# Side-chain recognition between a minibinder and an EthD domain protein

The target was an EthD domain-containing protein from Alphaproteobacteria, possibly one domain of a longer chain.

Target sequence: MIRLTVIYNVPANAAAFDAHYRDVHCPLVDKMPKVQGFSFSRGAVTSSDAAKPVHLVAYLDYASMADLEASLNSEAGKAAVADVANFADGGVTILTAEI

Starting minibinder, 84 residues: SPFEGLPPEERERAERLLRAIFKVLLHIDFRKFKKRAKKDPRLRNLPEKEVRKVFIKEYRKEMAEQFGFSAEEFDELAEKYLSQ

The two are predicted to dock like this:
């Protein structure tokens, strides 16, 4: 199992972020192929590192590295990636790990 | 380095995943750059291919350092991924 983790830093407008993420971004992610699990944080994110405060953490789980690559390279995956630029003005950190 | 202690096969797999993340971040940052470029007198009338060259030059140092790429490797991957 490969987990793709997306960490969104605090944006300029948190309410606008949340509305776009819920109403536009999540439907795009739901169309991505080969995703075995999609979840994200609810409410405040707490961290021991205040250097870049985090607003939201999302998780996409895949059966394999090949599935992750196919998902991101799909038309739906490209659309979801392109949409991140519309709401993630605080920046993102992306991690991959086997779980 | 998270890859330092890995067997060769596992190191290659980790590097492939790193390039997948690089491709994602590259497209996000280039899309943001294109939005700014539409408002910049130096760039707003350039074709996308030329805007892409400016983006690659301006982001090379920071992104190559972040991902552990040489400047040449960054240029090759970024041209490949953004022209697809």
């Amino acid at each position: 199992m490969i987990r793709l983790t997306v960490i969104y830093n605090v944006p300029a407008n948190a309410a606008a972020f949340d509305a776009h993420y819920r109403d536009v971004h999540c439907p795009l992610v739901d169309k991505m192929p080969k995703v075995q699990g999609f979840s994200f944080s609810r409410g405040a994110v707490t961290s021991s590192d205040a250097a870049k405060p985090v607003h939201l953490v999302a998780y996409l789980d895949y059966a394999s590295m090949a599935d992750l690559e196919a998902s991101l390279n799909s038309e739906a995956g490209k659309a979801a990636v392109a949409d991140v630029a519309n709401f993630a003005d605080g920046g993102v950190t992306i991690l991959t790990a086997e779980i | 380095s998270p890859f330092e202690g890995l067997p060769p096969e596992e190191r290659e797999r980790a590097e492939r995943l790193l390039r997948a993340i690089f491709k994602v971040l590259l497209h996000i940052d280039f899309r943001k750059f294109k939005k700014r470029a539409k408002k910049d007198p130096r760039l707003r009338n350039l074709p996308e291919k030329e805007v892409r060259k400016v983006f690659i030059k301006e982001y090379r140092k920071e992104m190559a350092e972040q991902f552990g790429f040489s400047a040449e490797e960054f240029d090759e991957l970024a041209e490949k991924y953004l022209s697809q």

The target's site combined strand residues, including Ile2, Ile94 and Thr96, with helical residues between Met65 and Asn86. It was largely nonpolar, with polar groups such as Glu69 and Asn73, and the binder met it with its first helix.

All structures and binding outcomes were computed with a model, not measured. Each round was built on, and compared with, the best design up to that point, called the parent sequence.

## 1. p.Ile21Phe and p.Ile28Trp

Together, p.Ile21Phe and p.Ile28Trp gave a far poorer predicted binder. In the parent sequence, Ile21 lay against the target's Ile94 and Thr96, and Ile28 against its Val81, Val84 and Ala85. The variant could not be placed reliably. The aromatic rings may have been too bulky, but their separate effects were unresolved.

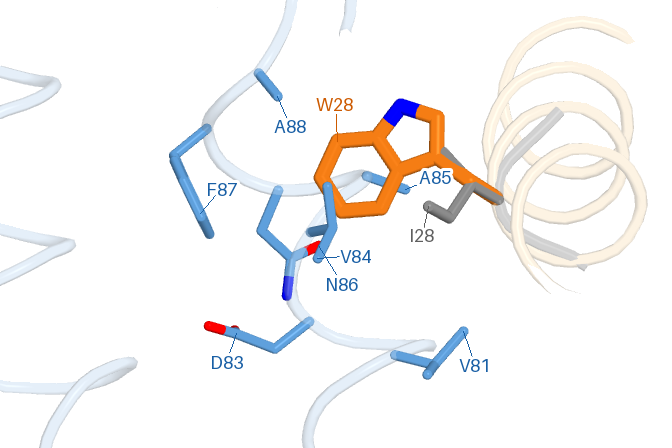
The p.Ile28Trp mutation is overlaid on the parent's pose, with the old side chain gray, the new one orange, and target residues including Val81, Val84 and Ala85 blue. Each close-up shows one of several predicted models, with close polar atoms joined by dashes; some don't hold up in repeat predictions, and the text doesn't count them.

## 2. p.Ile21Ala and p.His27Arg

The variant carrying p.Ile21Ala and p.His27Arg was a far better predicted binder and became the parent sequence. Ala21 still touched target Ile94 and Thr96. Whereas His27 had only grazed target Val81, Arg27 hydrogen-bonded to the backbone of target Leu72.

Binder Leu17 gained packing against the target's Ile2 and Ala97 and a backbone hydrogen bond to its Thr96, while binder Arg13 and Arg31 lost contact with target Met65 and Ala82, respectively. A smaller residue 21 may have let the helix settle against the strands, although neither mutation could be credited alone.

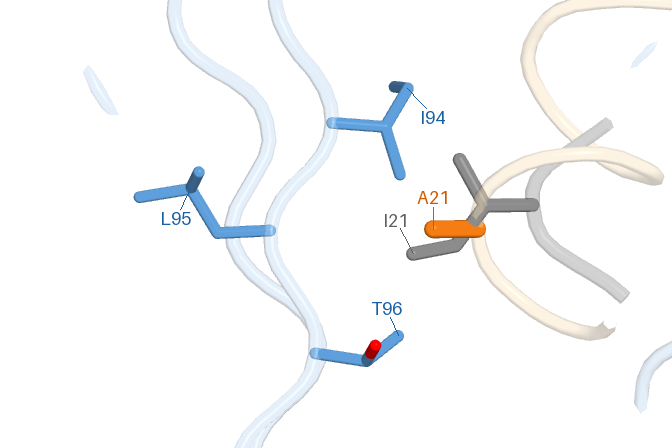
The p.Ile21Ala mutation is shown beside target Ile94, Leu95 and Thr96.

## 3. p.Ile28Val

Introducing p.Ile28Val produced a poorer predicted binder. Valine preserved the contact with target Val84, but binder Ala21 parted from target Thr96, and binder Leu25 from target Ile94. Removing one carbon apparently loosened packing farther along the helix.

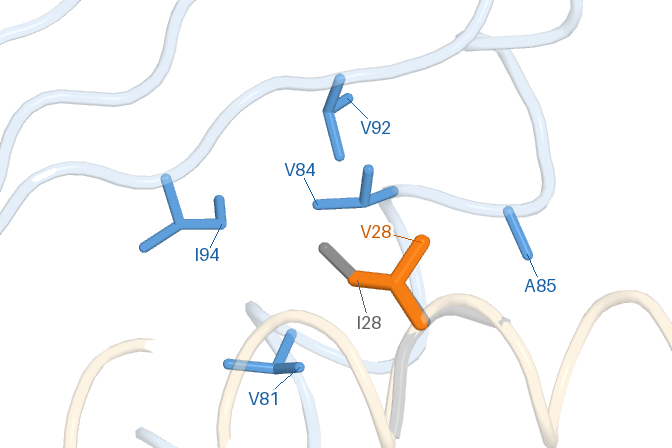
Target Val81, Val84 and Ala85 are drawn around p.Ile28Val.

## 4. p.Leu17Thr and p.Ile28Val

With p.Leu17Thr and p.Ile28Val combined, the design was a far poorer predicted binder. Leu17 had nestled among target Ile2, Met65, Thr96 and Ala97, and Ile28 against target Val84; the variant had no dependable binding geometry. Since p.Ile28Val alone had cost less, the short, polar threonine probably added to the loss.

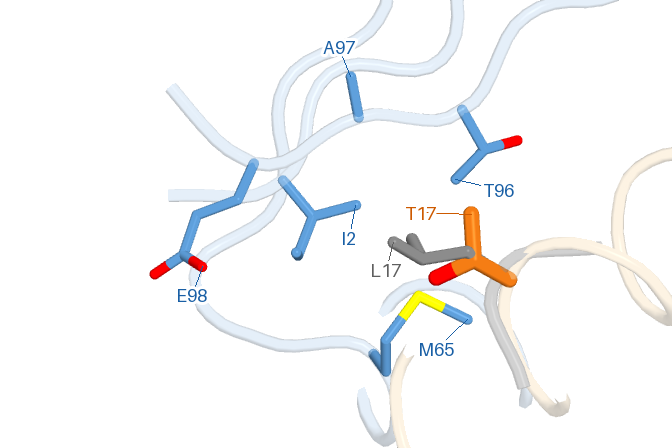
The p.Leu17Thr mutation appears with target Ile2, Met65, Thr96 and Ala97.

## 5. p.Ile28Leu

The p.Ile28Leu variant was a much poorer predicted binder. Isoleucine had rested on target Val84, whereas leucine left the complex uncertain. Because the two are isomers, the result suggested that this surface was sensitive to where the side chain branched.

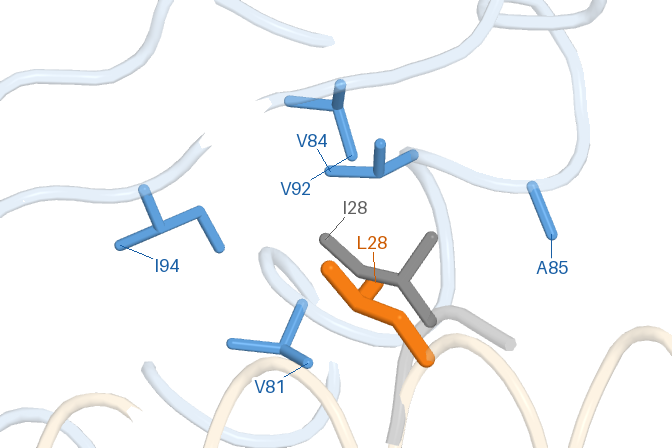
The view shows p.Ile28Leu near target Val81, Val84 and Ala85.

## 6. p.Arg13Lys and p.Arg16Tyr

Pairing p.Arg13Lys with p.Arg16Tyr yielded a far poorer predicted binder. Arg13 had formed a salt bridge with target Glu98, and Arg16 another with target Glu69 while lying against Met65. No trustworthy pose emerged. Lysine retained the positive charge and tyrosine did not, making position 16 the likelier, though unproven, cause.

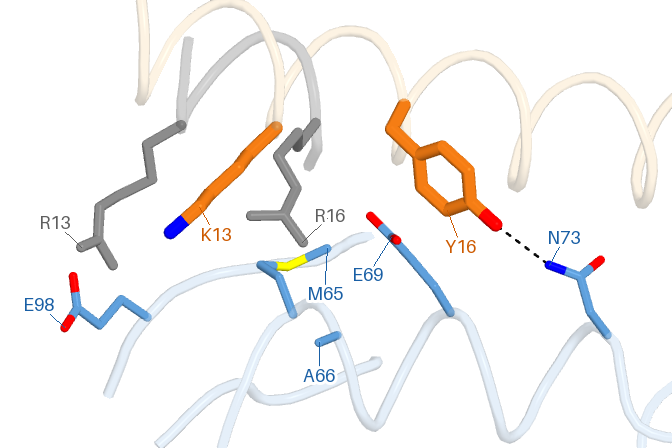
Both p.Arg13Lys and p.Arg16Tyr are shown with target Met65, Glu69 and Glu98.

## 7. p.Leu17Ser

The mutation p.Leu17Ser made the design a poorer predicted binder. Of leucine's target partners, serine kept only Thr96, without the backbone hydrogen bond. Binder Ala21 lost target Thr96, although binder Ile28 gained target Val81. Serine was probably too short to cover the nonpolar patch.

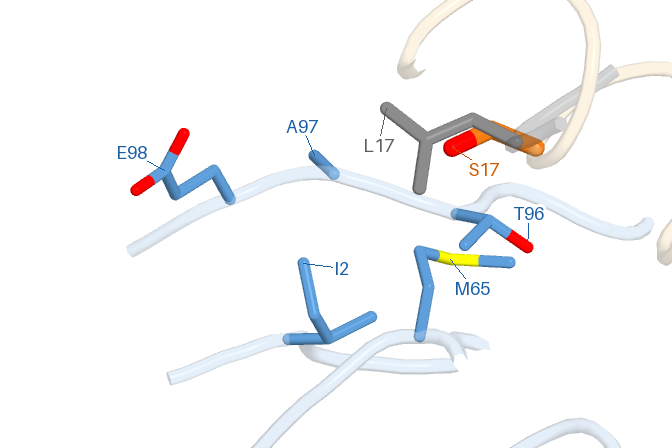
Target Ile2, Met65, Thr96 and Ala97 frame p.Leu17Ser.

## 8. p.Val24Ile and p.Gln84Arg

Combining p.Val24Ile and p.Gln84Arg resulted in a poorer predicted binder. Ile24 kept valine's contacts with target Leu72, Val81 and Ile94 and also reached Leu4. At the binder's terminus, Gln84 had brushed target Asn73 and Lys78, and Arg84 brushed only the latter.

Binder Arg27 lost its hydrogen bond to target Leu72, and binder Ala21 its contact with target Thr96. Extra bulk at position 24 may have displaced the helix, but the mutations were not tested separately.

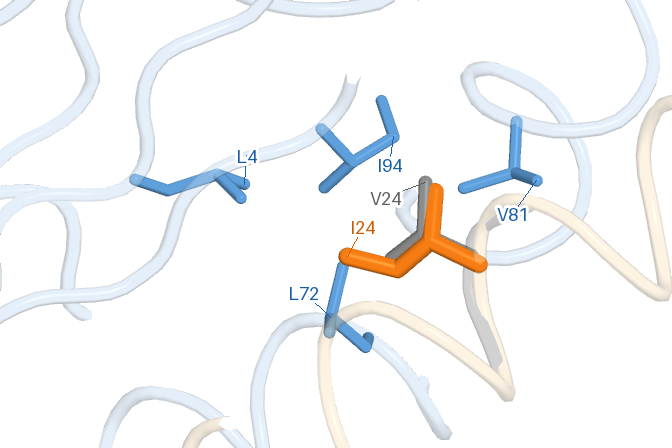
The p.Val24Ile mutation is drawn among target Leu4, Leu72, Val81 and Ile94.

## 9. p.Lys23Leu

With p.Lys23Leu, the design was a better predicted binder, and the mutation was carried forward. Lysine's hydrogen bond to target Asn73 gave way to leucine packing against target Leu72. Binder Arg27 took over bonding to Asn73, and binder Ile28 gained target Val81, although binder Ala21 lost target Thr96. The exchange seemed to add hydrophobic contact while keeping the asparagine satisfied.

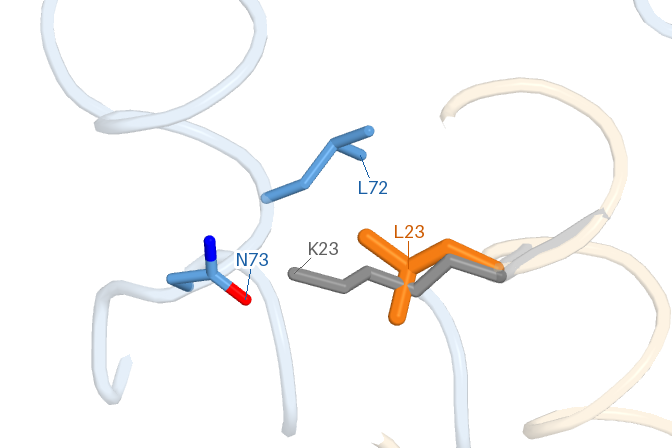
The view shows p.Lys23Leu beside target Leu72 and Asn73.

## 10. p.Arg16Glu

The charge reversal p.Arg16Glu gave a far poorer predicted binder. Arginine had leaned on target Met65 and paired with Glu69, and the variant could not be positioned with confidence. Glutamate presumably replaced that salt bridge with repulsion.

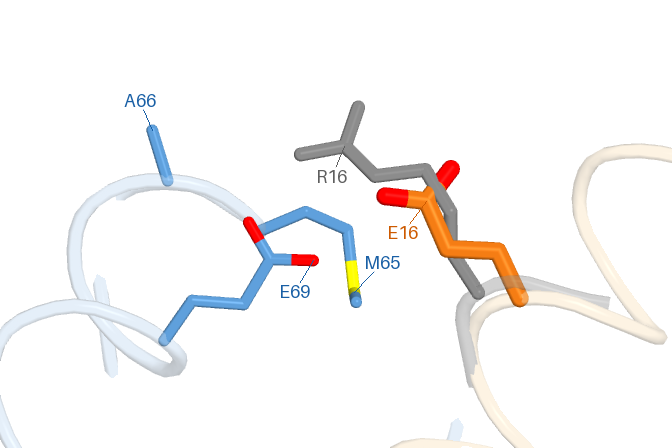
The p.Arg16Glu mutation is overlaid on the parent's pose near target Met65, Ala66 and Glu69.

## 11. p.Ala21Trp

After p.Ala21Trp, the design was a much poorer predicted binder. Alanine's methyl group had sat against target Ile94, and no reliable complex was obtained with tryptophan. There was probably no room for an indole ring between helix and strand.

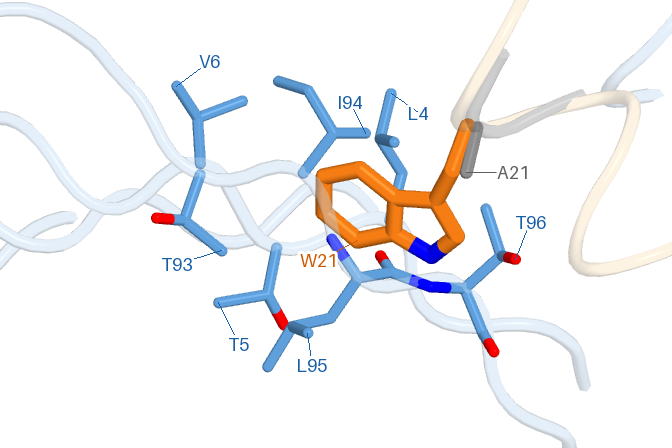
The p.Ala21Trp mutation is superimposed on the parent's pose by target Leu4, Ile94 and Thr96.

## 12. p.Arg31Pro

The p.Arg31Pro variant was about as good a predicted binder as the parent sequence, which was retained. Arginine had packed against target Ala85, which proline only skimmed. Binder Arg27 gained contact with the target's Val81 and its like-charged Lys78, while binder Ile28 lost Val81. Proline usually strains a helix, so the tie suggested that Arg31 had contributed little.

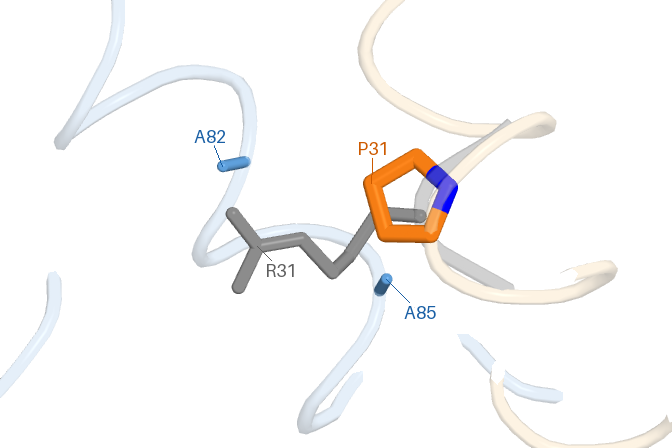
Target Ala82 and Ala85 are drawn beside p.Arg31Pro.

## 13. p.Pro7Ser and p.Met63Phe

The pair p.Pro7Ser and p.Met63Phe produced a far poorer predicted binder. Neither Pro7, in a binder loop, nor Met63, in its second helix, had touched the target consistently, and the variant's placement was uncertain. Contacts did not explain the result; a disturbed binder fold was one possibility.

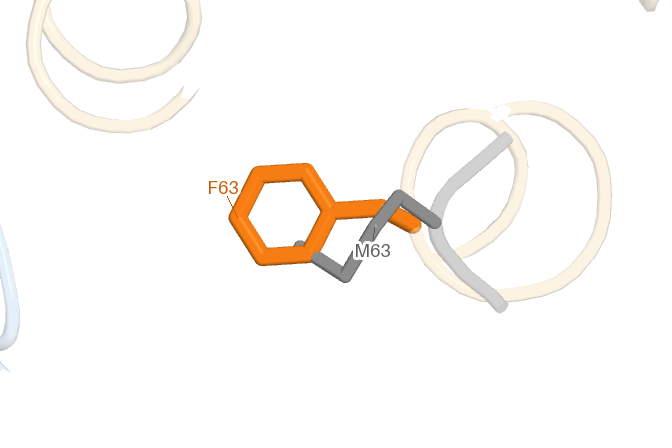
The p.Met63Phe mutation is overlaid on the parent's pose, with no target residue close enough to draw.

## 14. p.Arg31Ala

Introducing p.Arg31Ala gave a better predicted binder, which became the parent sequence. Packing at this position shifted from target Ala85 to Ala82. Binder Arg27 gained contact with target Lys78, and binder Arg13 lost its salt bridge to target Glu98. Alanine plausibly suited this small nonpolar surface better than arginine did, while supporting the helix better than proline.

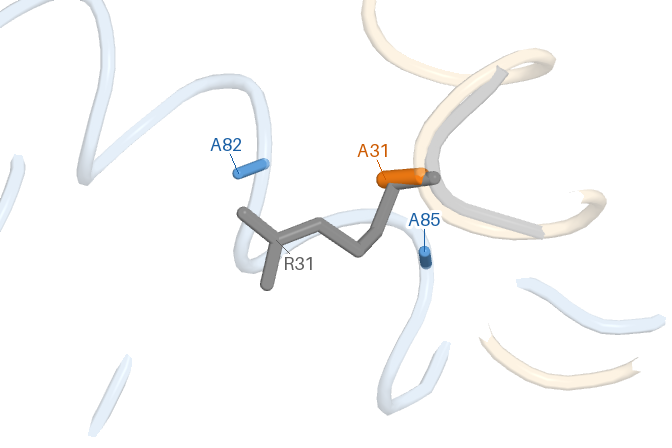
The p.Arg31Ala mutation appears with target Ala82 and Ala85.

## 15. p.Leu17Ala

The p.Leu17Ala variant proved a poorer predicted binder. Like serine, alanine still touched target Thr96 but gave up Ile2, Met65, Ala97 and the backbone hydrogen bond. Binder Ala31 lost target Ala82, and the return of binder Arg13's salt bridge did not compensate. Side-chain reach thus appeared to matter at position 17, beyond polarity alone.

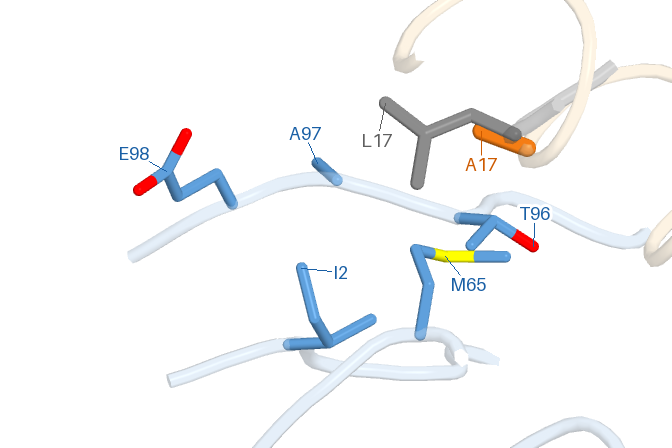
The view shows p.Leu17Ala among target Ile2, Met65, Thr96 and Ala97.

## 16. p.Leu25Phe

The mutation p.Leu25Phe left predicted binding essentially unchanged and was not kept. Leucine had made only glancing contact with target Val92 and Ile94. Phenylalanine packed against Ile94, to no evident benefit.

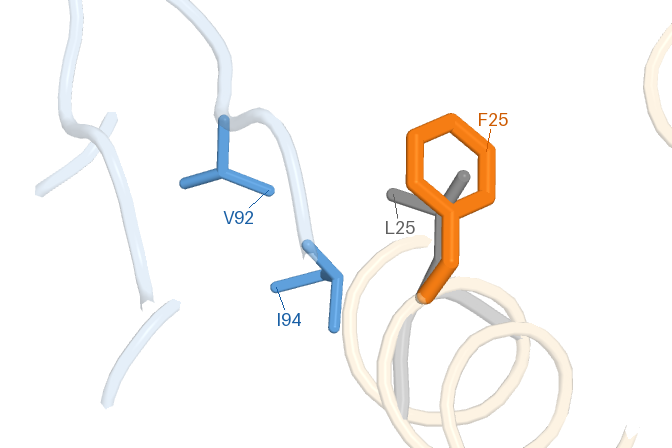
Target Val92 and Ile94 are shown next to p.Leu25Phe.

## 17. p.Leu25Ile

With p.Leu25Ile, the design was a comparable predicted binder, and the parent sequence stood. Isoleucine also turned leucine's light touch into packing against target Ile94. Position 25 seemed to be a tolerant spot that accepted differently shaped hydrophobic residues.

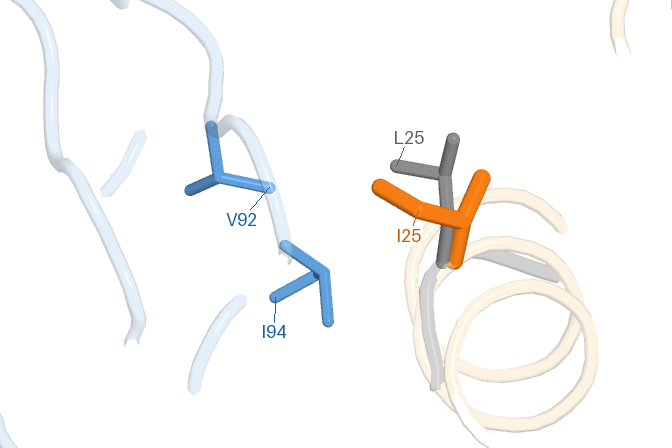
The p.Leu25Ile mutation is drawn with target Val92 and Ile94.

## 18. p.Ala21Leu

The p.Ala21Leu variant was a far poorer predicted binder. Leucine touched target Ile94 as alanine had, but binder Lys35, about four turns away, lost its hydrogen bond to target Asn86. That loss alone hardly explained so large an effect. The bigger side chain may have wedged the helix outward, consistent with the other variants at position 21.

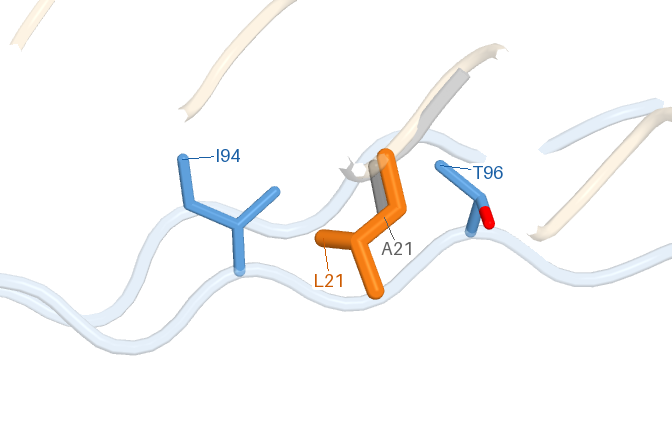
The view shows p.Ala21Leu beside target Ile94 and Thr96.

## The resulting design

The best design was that of round 14, carrying p.Ile21Ala, p.Lys23Leu, p.His27Arg and p.Arg31Ala. It was a far better predicted binder than the start, with a confidently modelled interface.

Final sequence: SPFEGLPPEERERAERLLRAAFLVLLRIDFAKFKKRAKKDPRLRNLPEKEVRKVFIKEYRKEMAEQFGFSAEEFDELAEKYLSQ

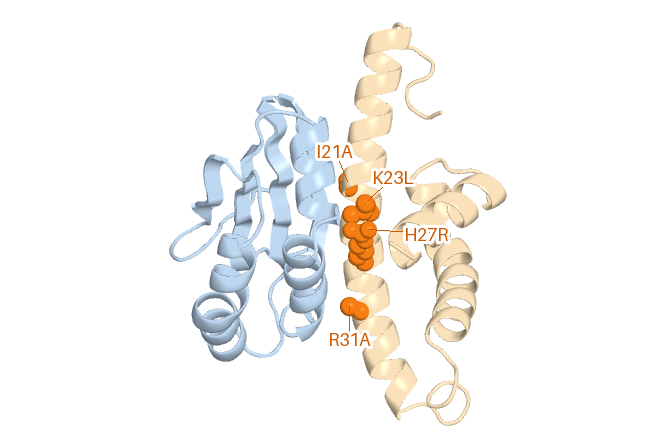
The whole complex is shown with the target pale blue, the binder pale orange, and side chains differing from the start as orange spheres.

## What the predictions favored

The predictions favored a binder helix with closely fitted nonpolar side chains: Leu17 spanning target Ile2, Met65 and Ala97, a small Ala21 against target Ile94, Leu23 and Val24 against target Leu72, Ile28 on target Val81 and Val84, and Ala31 beside target Ala82. Around these, long basic residues supplied polar contacts, with Arg16 reaching target Glu69, Arg27 the target's Leu72 backbone and Asn73, and Lys32 and Lys35 (never varied) the target segment from Ala85 to Ala88.

The modelled outcomes argued against enlarging binder residue 21, shortening residue 17, reshaping residue 28 or placing a negative charge at 16. Added contact, as at position 25, did not by itself improve predicted binding, and mutations away from the interface were not necessarily harmless.